Interface mutations in a nanobody designed against an ABM domain-containing protein

The target is an ABM domain-containing protein, with the sequence: MIMRIFQVVTRPGKEEEFAEFFHTIAIPLLRRTEGIVEVLPGAARPESPREFSVVMVWRDLASLKAFADEDYTRPHVDPAEEDLVESRLIRHYELVEGGIIRR

The starting nanobody, numbered sequentially along its chain, is: DVQLVESGGGLVQAGGSLRLSCAASGFTFSEYDMYWGRQAPGKGREWVSGINSDDGRAAYASSVKGRFTISRDNAKNTLYLQMNNLKPEDTALYYCARIDQPGIAFGSKPIYHWGQGTQVTVSS

All structures and outcomes described here come from computation, and none has been measured experimentally.

Introducing R57Q and P110N into the starting nanobody is predicted to leave binding about the same. In CDR2, Arg57 only grazes target His23 and Thr24, and Gln57 is similarly peripheral. In CDR3, Pro110 rests against target His76, whereas Asn110 makes only faint contact with target Asp78 and Glu81. The starting design remains the parent sequence, on which the next step builds.

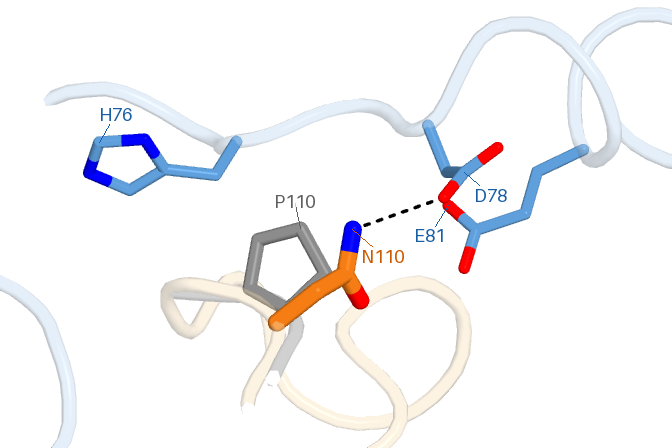
P110N beside target His76, Asp78 and Glu81, with the old side chain in gray, the new one in orange and target residues in blue. Dashes in these pictures mark polar contacts in a single prediction; the description keeps to bonds found in a majority of the models.

Computed against the parent sequence, I104R in CDR3 is positive for binding. Ile104 lies against target Phe21, Glu81, Leu84 and Val85. Arg104 keeps the Phe21 and Leu84 contacts and adds a salt bridge to target Glu17. Arginine plausibly suits this hydrophobic patch with acidic edges because it combines a long aliphatic stem with a charged tip. I104R is carried forward.

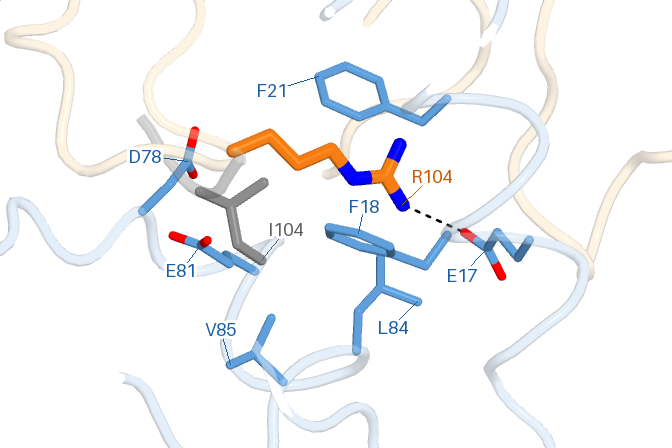
I104R among target Glu17, Phe21, Glu81, Leu84 and Val85.

The predicted effect of R104L on affinity is detrimental. Leu104 still meets target Phe21 and also rests on Glu81, but the Glu17 salt bridge and the Leu84 contact are gone. Like isoleucine, leucine appears to satisfy only the nonpolar part of this site. Arg104 stays.

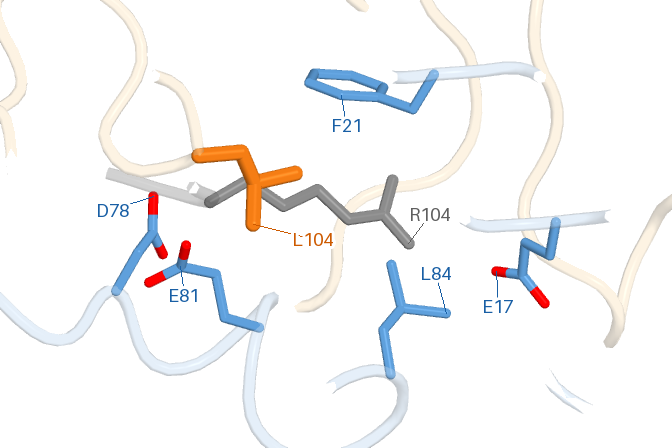
R104L with target Glu17, Phe21, Glu81 and Leu84.

Introducing D54W and R104K together is expected to lower binding sharply. In the parent sequence, Asp54 of CDR2 forms a salt bridge with target Arg32, as Arg104 does with target Glu17. Tryptophan removes the negative charge, and lysine reshapes the positive one. The variant cannot be placed reliably on the target, and this step does not separate the two mutations. Neither is kept.

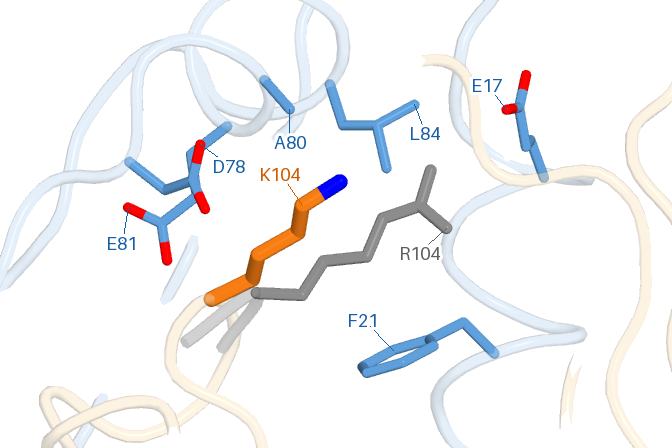
R104K with target Glu17, Phe21, Glu81 and Leu84.

The computed outcome of K109W, in CDR3, is strongly negative for binding. The backbone of Lys109 hydrogen-bonds to that of target Phe67. Tryptophan could in principle make the same bond, so its bulk or the loss of charge may be responsible, but the modelled complex is too uncertain to tell. Lys109 is retained.

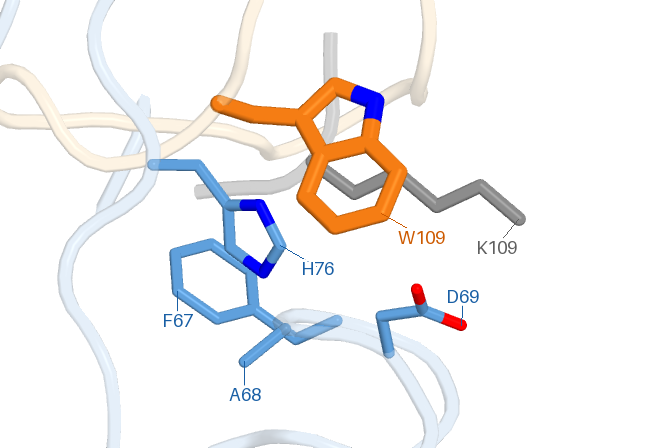
K109W near target Phe67, Ala68, Asp69 and His76.

For I51Y in CDR2, the expected effect on affinity is highly detrimental. Ile51 only brushes target Ile25, and the variant has no dependable binding pose, so contacts do not explain the loss. This position usually faces the nanobody core, where a tyrosine might distort the base of the loop. The mutation is discarded.

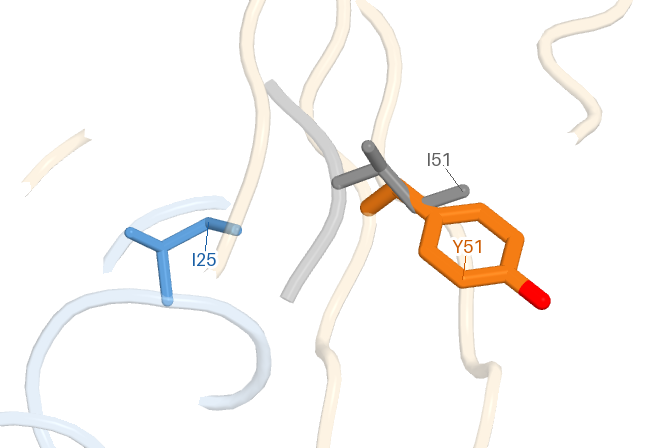
I51Y next to target Ile25.

Introducing Y112W in CDR3 is predicted to weaken binding greatly. Tyr112 hydrogen-bonds to target Asp78, whereas Trp112 lacks that bond and scarcely reaches target Glu81. Further away, binder Tyr60 and Ser62 lose backbone hydrogen bonds and Arg104 loses its salt bridge, suggesting that the larger ring shifts how the nanobody sits. Tyr112 stays.

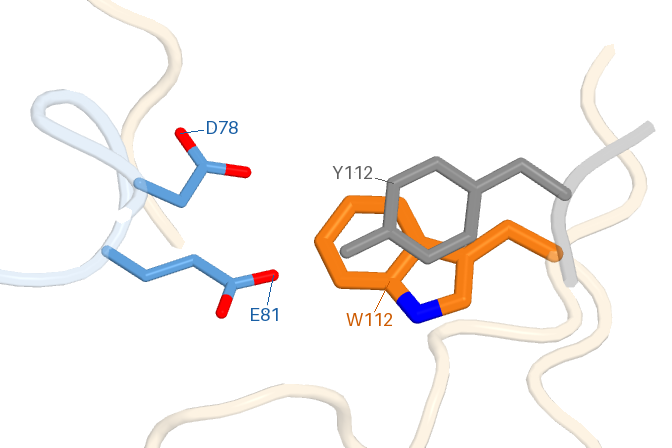
Y112W with target Asp78 and Glu81.

Computed on its own against the parent sequence, R104K is strongly negative for binding. No reliable pose emerges to replace the contacts of Arg104 with target Glu17, Phe21 and Leu84. Positive charge alone thus seems insufficient, and the reach and hydrogen-bonding capacity of the guanidinium group probably matter. R104K could account for the earlier paired result, which leaves the effect of D54W unknown. Arg104 is kept.

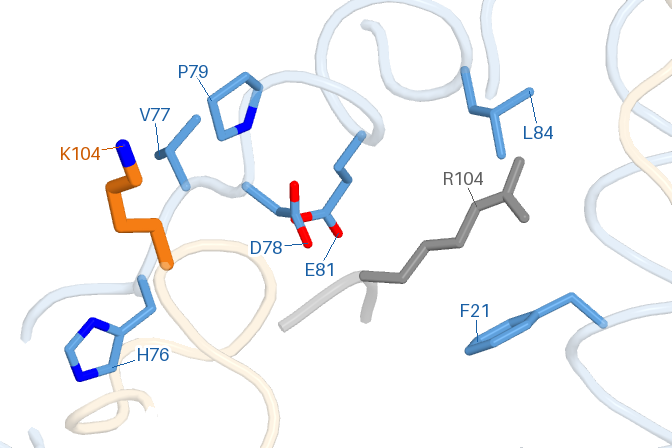
R104K laid onto the pose of the parent sequence, near target Phe21, Asp78, Glu81 and Leu84.

For S53T with Q101L, essentially no effect on affinity is expected. Either residue at CDR2 position 53 merely skims target Arg32. In CDR3, Leu101 preserves the packing of Gln101 against target Phe67 but loses the hydrogen bond to its backbone, so that bond appears dispensable in this pairing. The parent sequence is unchanged.

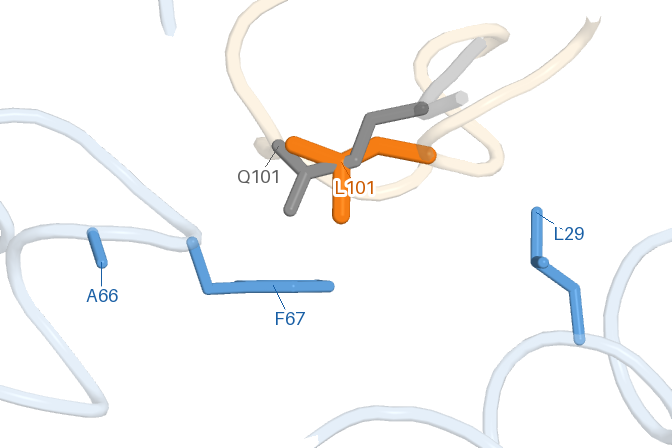
Q101L with target Leu29, Ala66 and Phe67.

Introducing F106V in CDR3 is predicted to raise binding. Phe106 contacts target Phe6, Phe22, Ala26 and Val54, while Val106 settles against Ala26, Leu30 and Phe67. Framework Trp47 also engages target Glu17, Asp83 and Leu84, so the smaller side chain may let the nanobody seat better. Binder Arg104 loses its Glu17 salt bridge, which is apparently not essential. F106V joins the parent sequence.

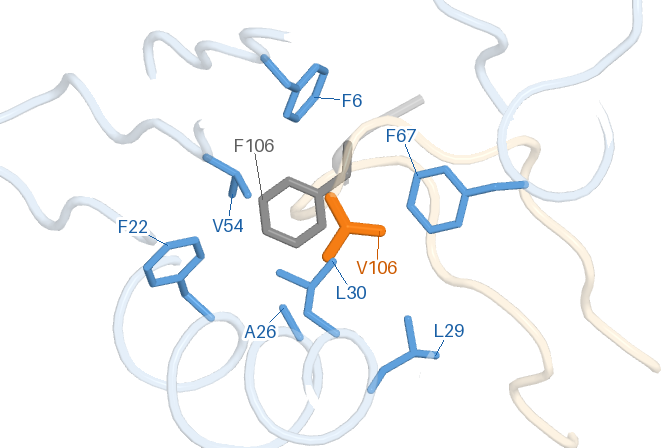
F106V among target Phe6, Phe22, Ala26, Leu30, Val54 and Phe67.

The computed outcome of R57S in CDR2 is flat for binding. Arg57 makes only glancing contact with target His23, Thr24 and Pro28, and Ser57 with Thr24 alone. Neither length nor charge seems important at this edge of the interface, and the mutation is not adopted.

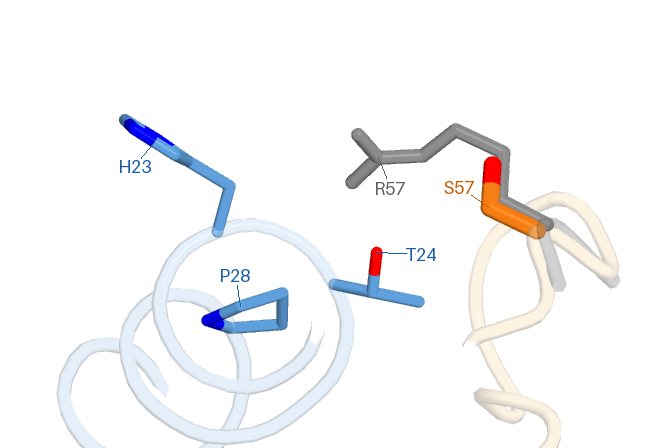
R57S beside target His23, Thr24 and Pro28.

The modelled effect of I99V on affinity is severely detrimental. Ile99, near the start of CDR3, lightly touches target Ile25, and Val99 has no persistent target contact. That difference hardly explains the size of the drop. Binder Trp47 also loses its contacts with target Glu17, Asp83 and Leu84, so isoleucine may support the loop's shape and the overall fit. Ile99 is retained.

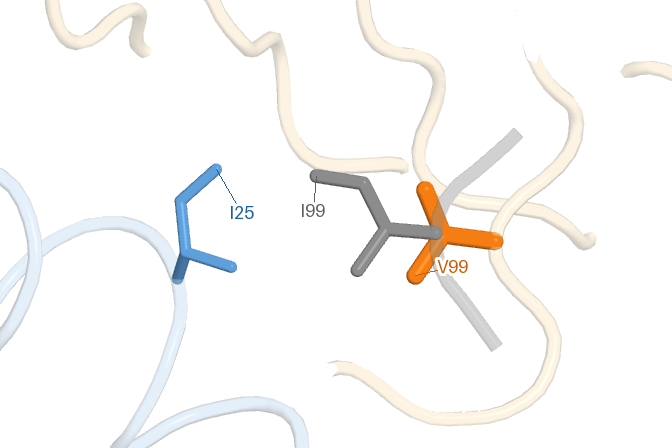
I99V next to target Ile25.

Introducing P102V and S108G, both in CDR3, is expected to strengthen binding. Pro102 rests on target Phe21, and Val102 extends this to Ala26 and Leu29. Ser108 packs against target Phe67, which Gly108 only grazes. Binder Tyr35 also gains a hydrogen bond to the backbone of target Ala80. Broader hydrophobic contact and a more flexible loop could each contribute, but this step isolates neither. Both mutations are carried forward.

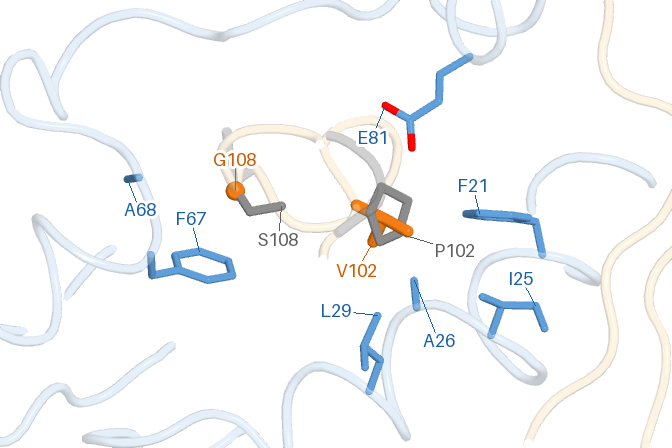
P102V and S108G with target Phe21, Ala26, Leu29, Phe67 and Ala68.

Computed against this parent sequence, Y35N in CDR1 is negative for binding. Asn35 makes no lasting target contact, probably because it is too short to reach the Ala80 backbone as Tyr35 does. Binder Trp47 and Arg104 lose hydrogen bonds too, suggesting that the ring helps to position its neighbours. Tyr35 stays.

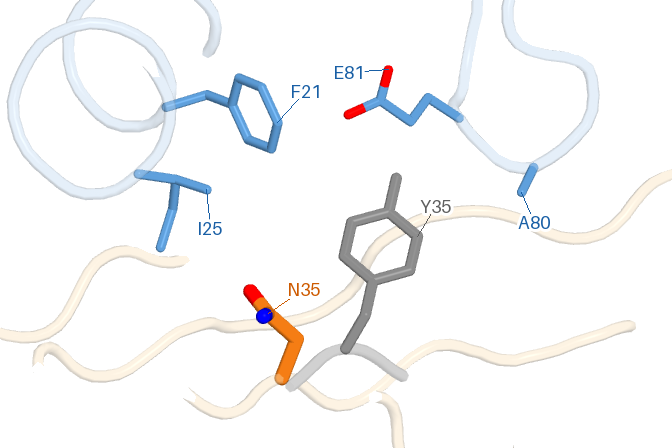
Y35N near target Phe21, Ile25, Ala80 and Glu81.

The expected effect of V106S on affinity is detrimental. Val106 contacts target Ala26, Leu30 and Phe67, of which Ser106 keeps only Leu30. A small polar side chain probably underfills this hydrophobic pocket and places a hydroxyl in unfavorable surroundings. The mutation is dropped.

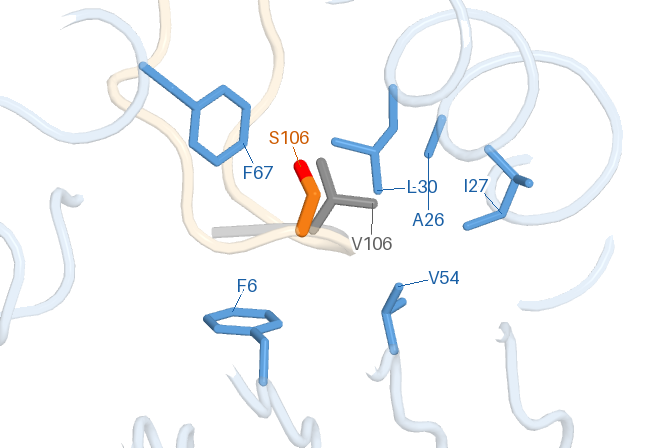
V106S among target Ala26, Leu30 and Phe67.

Introducing V106L is predicted to lower binding. Leu106 holds on to target Ala26 and Leu30 but loses Phe67, despite being larger. With valine ahead of phenylalanine, serine and leucine, the pocket appears to select for a compact, beta-branched shape as well as hydrophobicity. Val106 is kept.

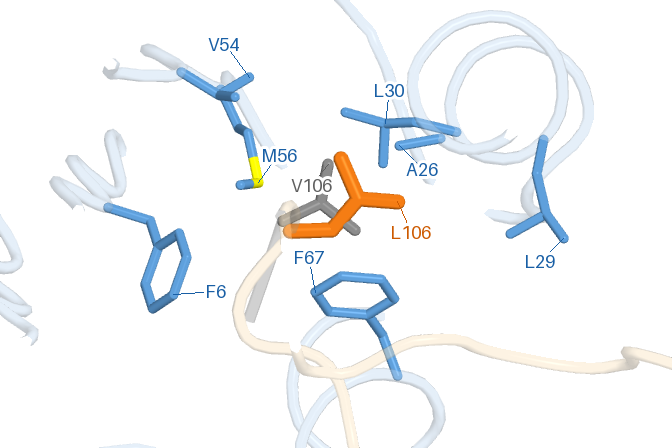
V106L among target Ala26, Leu30, Val54, Met56 and Phe67.

Computed together, R57S and V102L are flat for binding. Ser57 gives up the packing of Arg57 on target Thr24, while Leu102 covers target Phe21, Ala26 and Leu29 just as Val102 does. Contacts elsewhere are both gained and lost. Position 102 seems more tolerant of leucine than position 106, and the parent sequence stays as it is.

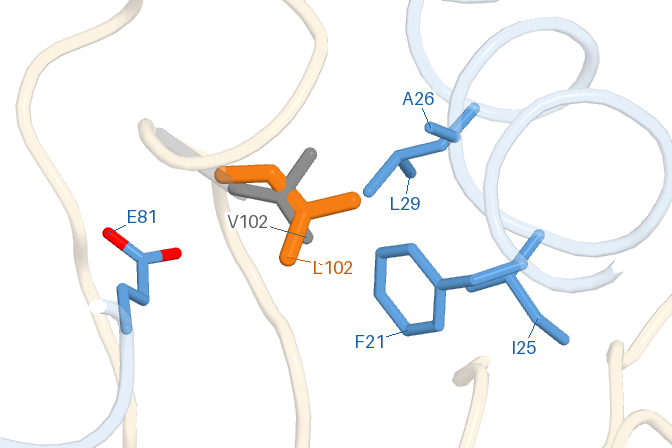
V102L with target Phe21, Ala26 and Leu29.

For N52W in CDR2, the predicted effect on affinity is highly detrimental. Asn52 hydrogen-bonds to the backbone of target Thr24, and the variant yields no trustworthy pose. An indole ring is probably too large for such a close approach to the target helix. Asn52 is retained.

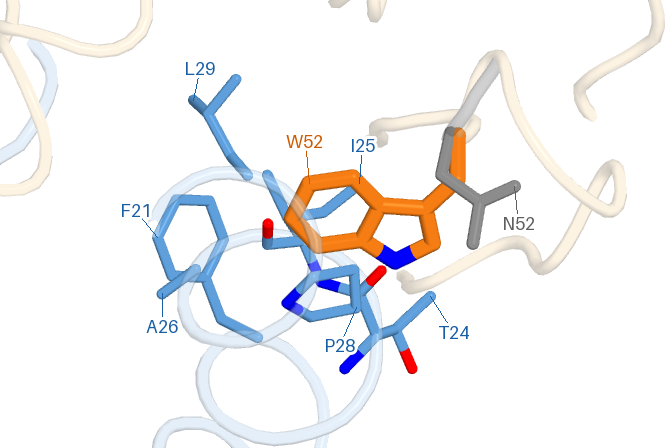
N52W laid onto the pose of the parent sequence, near target Thr24, Ile25 and Pro28.

Introducing G50F and G108Y is expected to reduce binding greatly. Gly50 in CDR2 lies just within reach of target Ile25, as Gly108 in CDR3 does of target Phe67, Ala68 and His76. Aromatic rings may not fit in these spaces, but the variant's placement is uncertain and either mutation could be responsible. Neither is adopted.

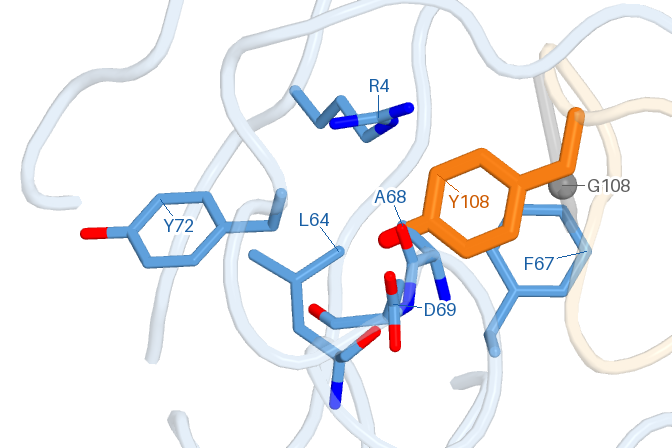
G108Y laid onto the pose of the parent sequence, near target Arg4, Phe67, Ala68 and Asp69.

The best design of the series carries P102V, I104R, F106V and S108G. Its interface is modelled with confidence, and its predicted binding ranks far above that of the starting nanobody.

Its sequence is: DVQLVESGGGLVQAGGSLRLSCAASGFTFSEYDMYWGRQAPGKGREWVSGINSDDGRAAYASSVKGRFTISRDNAKNTLYLQMNNLKPEDTALYYCARIDQVGRAVGGKPIYHWGQGTQVTVSS

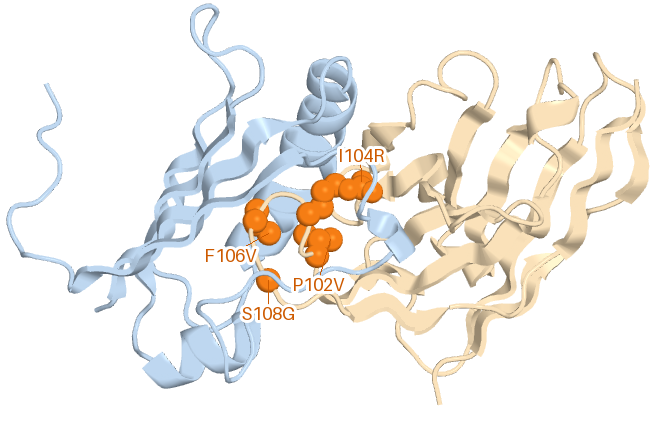
The whole final complex, with the target in pale blue, the binder in pale orange and the side chains that differ from the start as orange spheres.

Against this target, the predictions favor a CDR3 that fits modest aliphatic side chains into the hydrophobic surface formed by target Phe21, Ala26, Leu29, Leu30 and Phe67. Valine is the best residue tried at binder position 106, while valine or leucine appears to serve at 102. Position 104 favors arginine over isoleucine, leucine and especially lysine. In the final model it lies against target Phe18, Phe21 and Leu84, hydrogen-bonds to the backbone of Ala80 and Glu81, and forms its salt bridge with Asp83 rather than Glu17.

Around this core, the predictions favor keeping the hydrogen-bonding side chains of binder Tyr35, Asn52 and Tyr112. The final model also matches the target's charges, pairing binder Asp33 and Asp54 with target Arg32, binder Lys65 with target Glu20, and binder Lys109 with target Asp69, although no step isolates the value of these salt bridges. Binder positions 53, 57, 101 and 110 tolerate the mutations tried. The predictions disfavor tyrosine at 51, tryptophan at 52, 109 or 112, and aromatic rings at 50 and 108 together. They also disfavor shortening Ile99, which shows that a binder residue with little direct target contact is not necessarily free to change.